A proline in a loop just past a strand marked the site on this target, the gamma-butyrobetaine hydroxylase-like N-terminal domain-containing protein from a Planctomycetota bacterium. The binder was a nanobody, numbered here sequentially along its chain.

Target: MIEPVRMTQPSPELLLLTWKDGMESLHRGCELRRKCPCAGCIDEFTGAPILDPSTVPDDIQIRKIEVVGRYALRFLFSDGHDTGLFTFKFLRELAVKAQGQD

Starting nanobody: QVQLQESGGGLVQAGGSLRLSCAASGNISGAPDYGWYRQAPGKEREFVASIFRNGRTYYADSVKGRFTISRDNAKNTVYLQMNSLKPEDTAVYYCAVWWIDLGEGGKWYEYWGQGTQVTVSS

Folding the sequences together gives this model.
């Protein structure tokens, strides 16, 4: 399993991860917020979105980052939302998908 | 360890320019980036600009187009060129670097200079 080794923010709207295999992934706060996996944002039984992504501003900031165990991050966004658990596996999947689109 | 020392602050009239310097010592080659932050009296510290070892730069919207961050690797120094200064730019300016080492369960590394005062009079 490829895990991240380092994290920082180039700006409050961005998250930069460095992965064990040398990959770097740049994640926008708005992307993370729109894809928040918590039960308030995604129906846990159907997988359908509850959150309307158009309500998330493009410049939303990541105000705080918490490392949860050895497997996930939790973010406090500038809209006050902090209930999502972003596993390293999920973040890696987002990063790989984004590089395939570029 | 990284040690950071700011200089170049002072009093300047609105519309003027200042160039801040951040001299770095210790294991600077290991740090991922260096950033400038500022704190006005009674306000929270806010991001101003950052420059990464690969040369990428990032700016807060409030300074974009007026401030330029750069680095001189031979001198281990990061600069902030501040043009078209406004009274709202008045603050203590800090050079800093931080990151989280996730390979050891989320250890935080954070280094700050002592700050340099910038005062912009109208």
């Amino acid at each position: 399993m490829i895990e991240p080794v380092r994290m920082t923010q180039p700006s409050p709207e961005l998250l930069l991860l460095t992965w064990k295999d040398g990959m770097e992934s740049l994640h926008r706060g708005c992307e993370l917020r729109r894809k928040c996996p918590c039960a308030g944002c995604i129906d846990e039984f159907t997988g359908a979105p509850i959150l309307d992504p158009s309500t998330v501003p493009d410049d939303i900031q990541i105000r705080k980052i918490e490392v949860v165990g050895r497997y996930a991050l939790r973010f406090l966004f500038s809209d006050g939302h902090d209930t999502g658990l972003f596993t390293f596996k999920f973040l890696r999947e987002l990063a790989v998908k984004a590089q395939g689109q570029d | 360890q990284v040690q950071l020392q700011e200089s170049g602050g002072g009093l300047v009239q609105a519309g003027g320019s200042l160039r801040l310097s951040c001299a770095a010592s210790g294991n600077i080659s290991g740090a991922p980036d260096y950033g400038w932050y500022r704190q006005a009296p009674g306000k929270e510290r806010e991001f101003v600009a950052s420059i990464f070892r690969n040369g990428r730069t990032y700016y807060a919207d409030s300074v974009k187009g007026r401030f330029t961050i750069s680095r001189d690797n031979a001198k281990n120094t990061v600069y902030l060129q501040m043009n078209s200064l406004k009274p709202e730019d008045t603050a203590v300016y800090y050079c800093a670097v931080w990151w989280i080492d996730l390979g050891e369960g989320g250890k935080w590394y954070e280094y700050w200079g002592q700050g340099t005062q910038v005062t912009v009079s109208s």

That proline, target P10, sat among the binder's F47 (framework), F52 and Y58 (both CDR2), while binder S50 hydrogen-bonded to its backbone. CDR3 ran along the preceding strand, its I100 and L102 pairing backbones with target M7 and V5.

The structures and every shift in binding were predicted by computer, with no measurement to confirm them. Each step made replacements in the baseline, the best design so far, and only improvements were kept.

In step 1, I100V+L102F seemed inconsequential for predicted binding. Both CDR3 positions kept their backbone hydrogen bonds, and valine still touched target M7. The phenylalanine also reached target L73, but the wider contact brought no net gain.

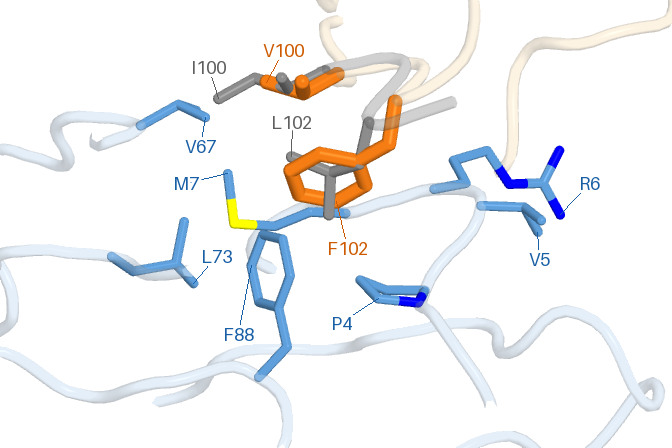
I100V+L102F near target V5, M7 and L73, with old side chains gray, new ones orange and target residues blue. Only one of the repeated predictions is pictured each time, with dashes for its possible hydrogen bonds; the description keeps to bonds found in a majority of the models.

For step 2, S50T+Y58E+D101H, the computed call was much weaker binding. No reliable complex emerged. Swapping the ring against target P10 and L14 for a charge may have hurt, though the replacements cannot be separated.

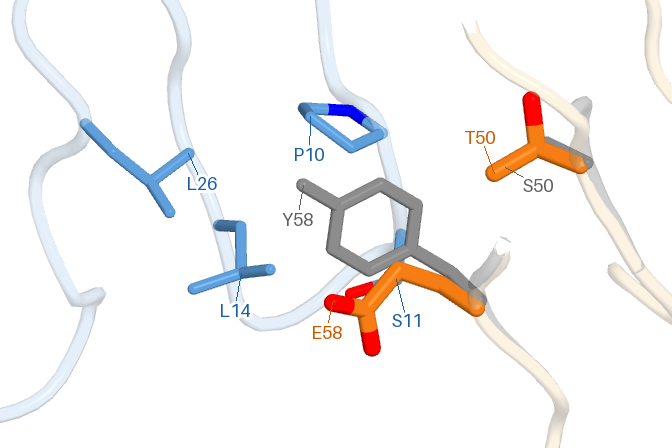
S50T+Y58E laid onto the earlier pose, near target P10 and L14.

Step 3, S50L+F52V+L102Y, was worth a look because it sharply impaired predicted binding. The nanobody could not be placed with confidence. Leucine cannot make serine's side-chain hydrogen bond to target P10, which was one possible cause.

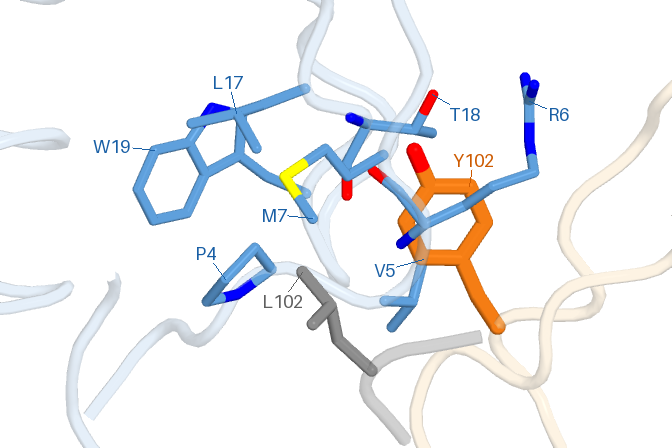
L102Y laid onto the earlier pose, near target P4, V5 and M7.

In step 4, P32E appeared favorable to predicted binding and entered the baseline. The CDR1 proline had made no lasting contact, whereas glutamate lay against target R6 and formed a salt bridge. Pairing with that positive charge probably explained the gain.

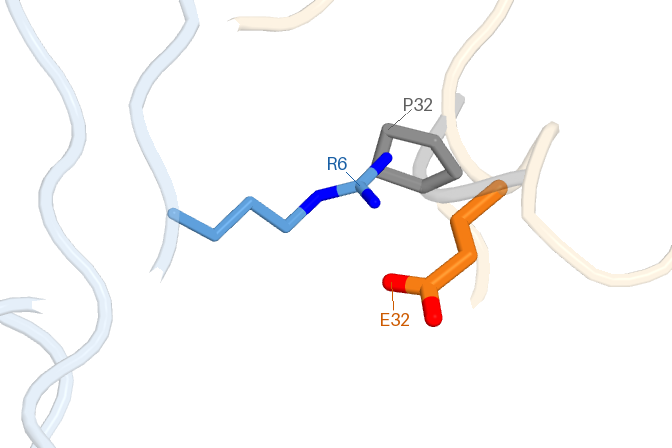
P32E beside target R6.

The prediction for step 5, I100G, was greatly weakened binding, with no dependable pose. Glycine removed the side chain that had covered target M7, and its flexibility may also have loosened the backbone pairing.

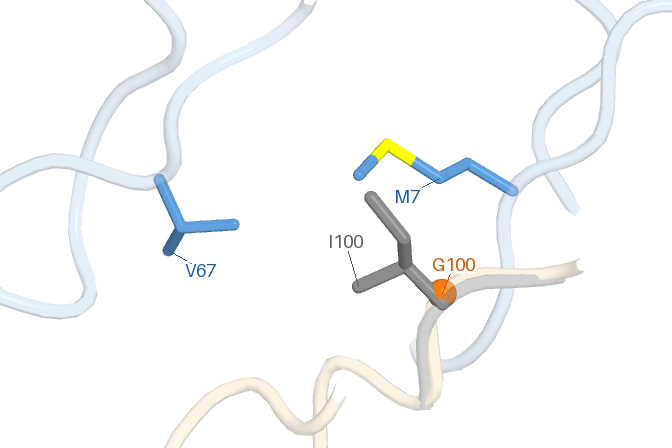
I100G near target M7 and V67.

Step 6, G103R+G106T+W108L, merited a look because it improved predicted binding. In CDR3, position 103 traded a backbone hydrogen bond with target V5 for packing against it, T106 settled onto target V67, and position 108 lost a faint contact with target I65. Covering the two valines plausibly helped, though no replacement was tested alone. All three were carried forward.

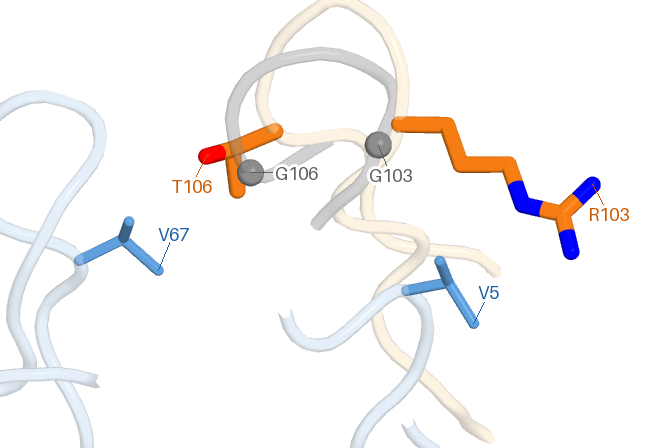
G103R+G106T beside target V5 and V67.

In step 7, R56A+W98N+I100L looked strongly unfavorable to modelled binding. Binder N98 kept the hydrogen bond to target T8 but lost tryptophan's packing against T8 and Q9. That seemed the likeliest cost, since binder L100 still met target M7 and binder R56 had only grazed target L26.

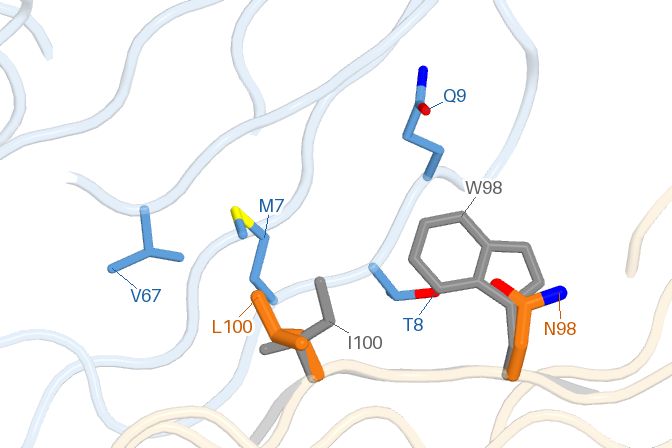
W98N+I100L near target M7, T8 and Q9.

Step 8 tried I100G on the updated baseline, and the computed call was much weaker binding. The backbone hydrogen bond to target M7 survived while the packing vanished, suggesting that strand pairing needed a side chain to support it.

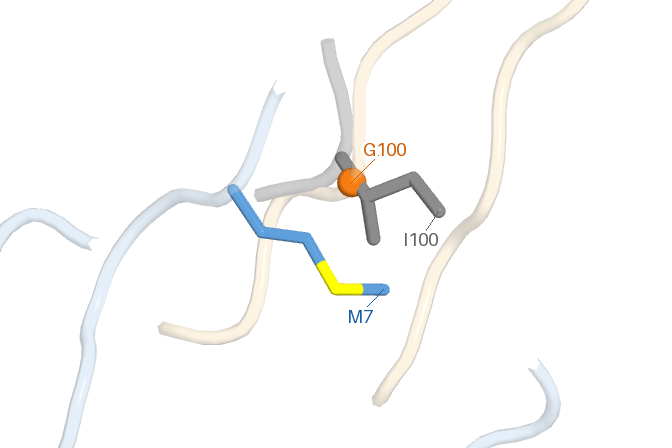
I100G beside target M7.

Step 9, Y58L+D101L+R103V, was of interest because it severely impaired predicted binding. Without a trustworthy pose, the cause stayed open. As in step 2, the changes removed the tyrosine lying against target P10 and L14, along with the aspartate near target V5.

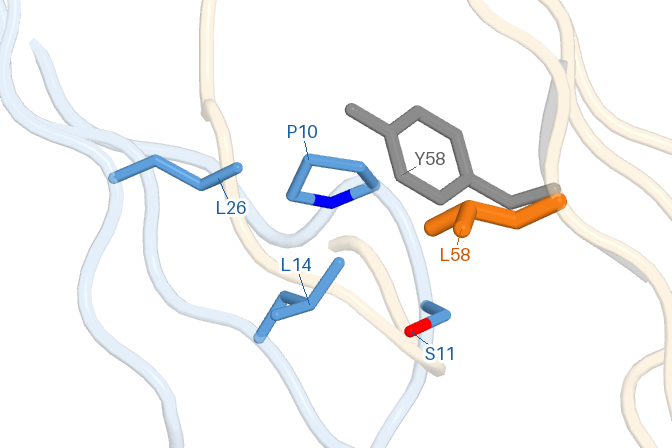
Y58L laid onto the earlier pose, near target P10 and L14.

In step 10, D33T+L102V+R103W seemed highly unfavorable to predicted binding. Binder T33 gained contact with target P10, and W103 stayed on target V5, but V102 no longer reached target P4 or M7. Valine may have been too short for this hydrophobic patch.

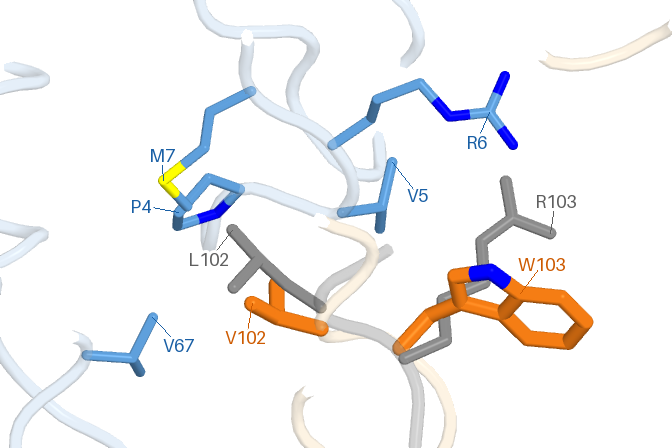
L102V+R103W near target P4, V5 and M7.

For step 11, W99L+I100G+R103G, the prediction was far weaker binding, and no convincing complex formed. The replaced side chains had rested on target R6, M7 and V5. I100G had been damaging alone, so little could be learned about its companions.

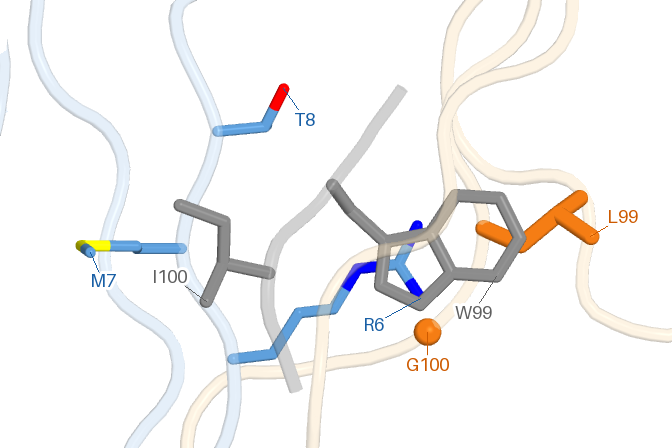
W99L+I100G laid onto the earlier pose, near target R6, M7 and T8.

Step 12, L102M, deserved a look because it left predicted binding about level. Methionine kept leucine's contacts and added target F88. A flexible hydrophobic chain of similar size apparently served as well, and the baseline retained leucine.

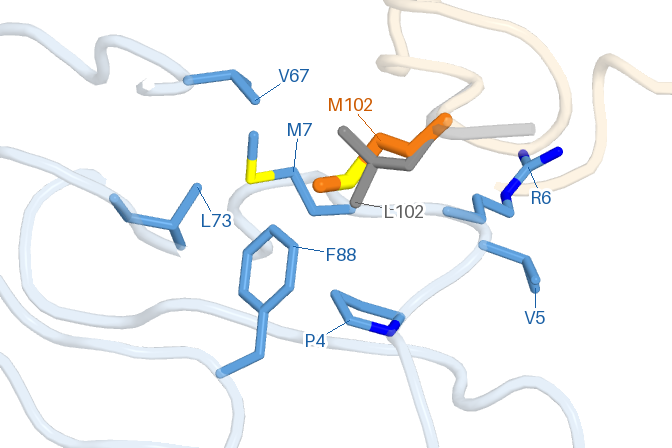
L102M near target M7, V67 and F88.

In step 13, I100G+R103G appeared very unfavorable to modelled binding. The glycines gave up packing against target M7 and V5, and binder L102 lost target V67. New contacts elsewhere, including a salt bridge from binder E44 to target R63, evidently did not compensate.

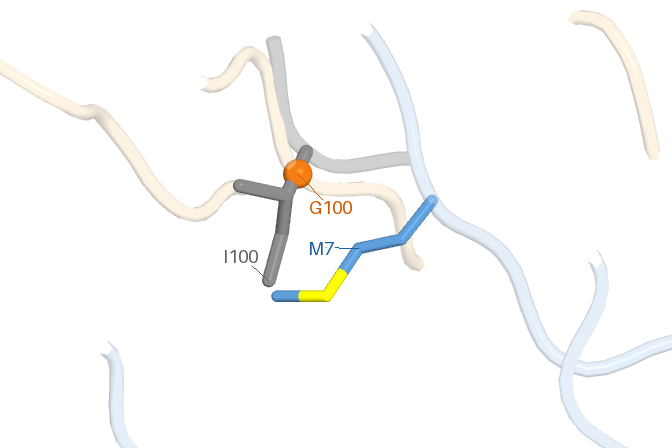
I100G next to target M7.

For step 14, F52L+E104G, the computed call was improved binding, and both joined the baseline. Leucine touched target P10 and L16 as phenylalanine had, while CDR3 position 104 made no stable contact before or after. The contacts did not explain this gain.

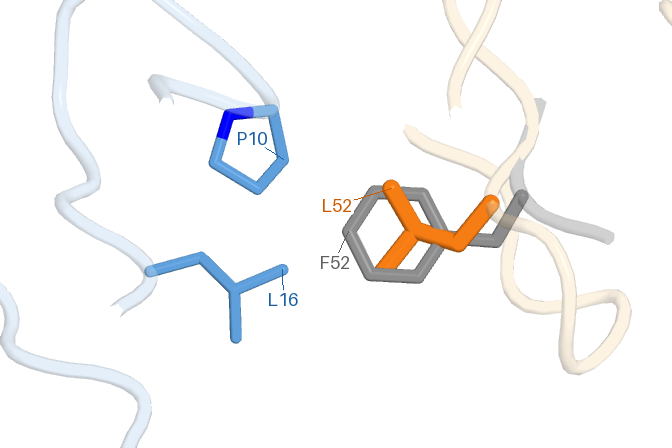
F52L beside target P10 and L16.

Step 15, S50V+W99Y+I100E, was worth examining because it badly impaired predicted binding. The pose was uncertain, but valine lacked the hydroxyl that had bonded to target P10, and glutamate would have put a charge against the nonpolar target M7. Either could have contributed.

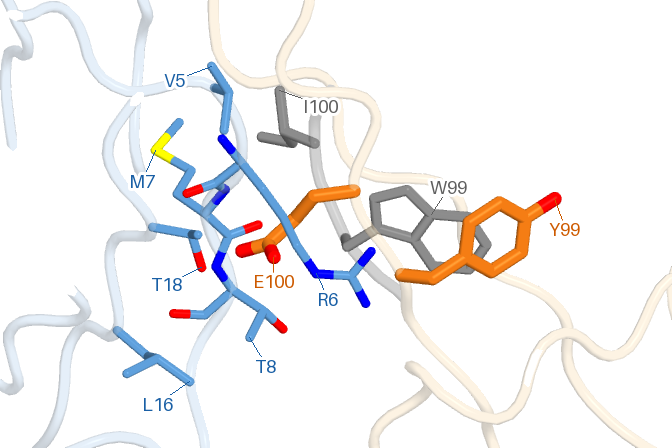
W99Y+I100E laid onto the earlier pose, near target R6 and M7.

In step 16, R103K seemed to make no real difference to predicted binding and was not kept. Lysine leaned on target V5 as arginine had, probably because both offer a long hydrocarbon stem beneath the charge.

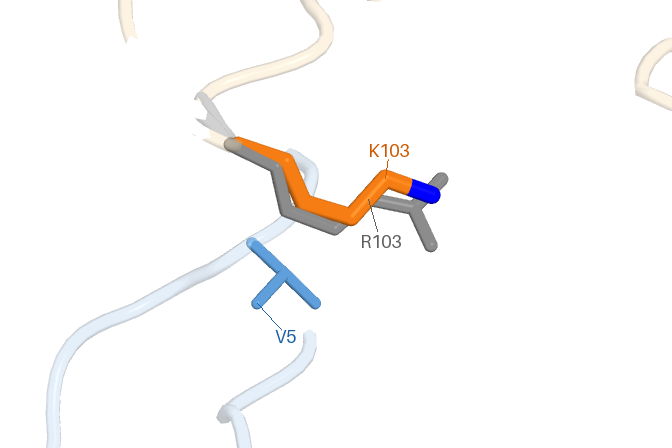
R103K beside target V5.

The prediction for step 17, Y58R, was weakened binding. Arginine kept target L14, touched S11 and formed a salt bridge with E13, but let go of the target's P10 and L26. Binder F47 also lost target P10. Enclosing the proline apparently mattered more than the new charge pair.

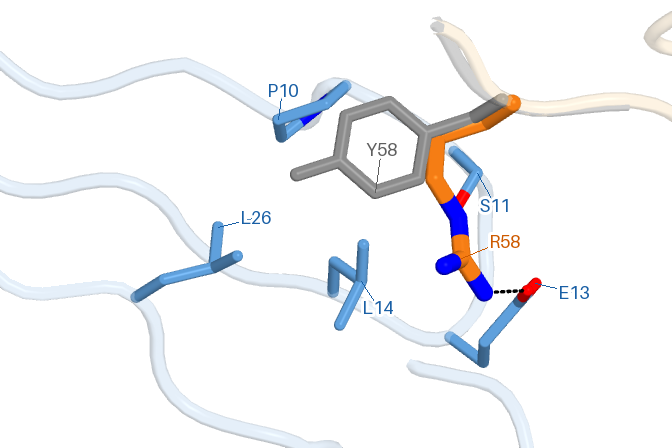
Y58R near target P10, E13, L14 and L26.

Step 18, D33L+W98G+I100G, merited a look because it greatly impaired modelled binding. Binder L33 met target T8, but the glycines shed packing against target M7, T8 and Q9. The nanobody shifted, its T106 meeting target I65 and E66, which suggested that the lost side chains had held CDR3 in place.

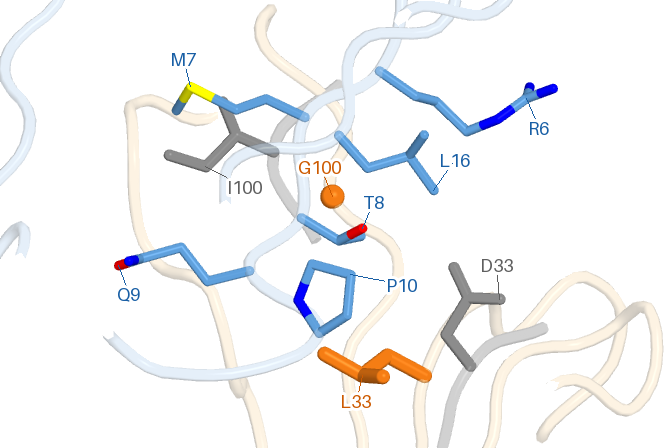
D33L+I100G near target M7, T8 and P10.

In step 19, S50Y+W99Y+D101I looked strongly unfavorable to predicted binding, and no reliable pose was found. A bulky tyrosine may not have fitted where serine had bonded to target P10, though the other replacements could have shared the blame.

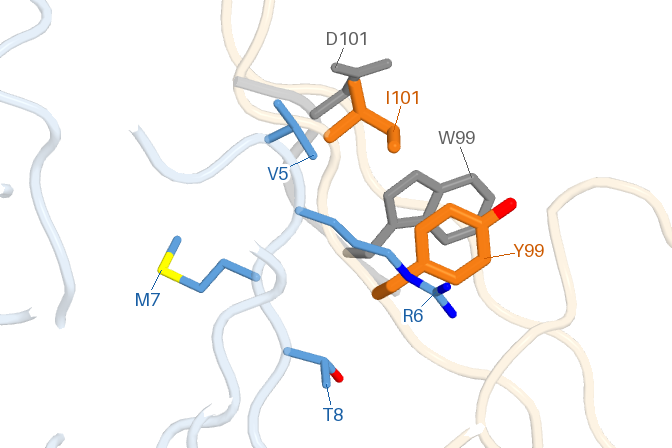
W99Y+D101I near target V5, R6, M7 and T8.

The best design came from step 14 and carried P32E+F52L+G103R+E104G+G106T+W108L. It was predicted to bind far better than the start, with a confidently modelled interface.

Final nanobody: QVQLQESGGGLVQAGGSLRLSCAASGNISGAEDYGWYRQAPGKEREFVASILRNGRTYYADSVKGRFTISRDNAKNTVYLQMNSLKPEDTAVYYCAVWWIDLRGGTKLYEYWGQGTQVTVSS

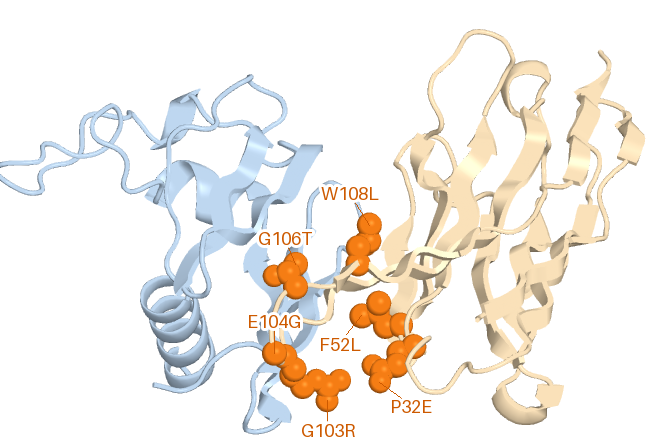
The final complex, with the target pale blue, the binder pale orange and side chains that differ from the start as orange spheres.

Along the target's strand, the predictions favored backbone pairing backed by hydrophobic side chains. Binder position 100 needed one against target M7, such as isoleucine, while 102 accepted leucine, methionine or, alongside I100V, phenylalanine. The favored design also laid W98 over target T8 and Q9, a long arginine at 103 on target V5 (lysine did as well), and T106 on target V67. Target R6 was met by binder W99 and, to predicted advantage, an acidic residue at 32.

Around target P10, the predictions favored an enclosure of binder F47, L52 and Y58, with the small S50 bonding to the backbone. They argued most directly against glycine at 100 and arginine at 58. Replacing S50 or W99, or shrinking W98 or L102, also looked risky, although that evidence came only from combined replacements.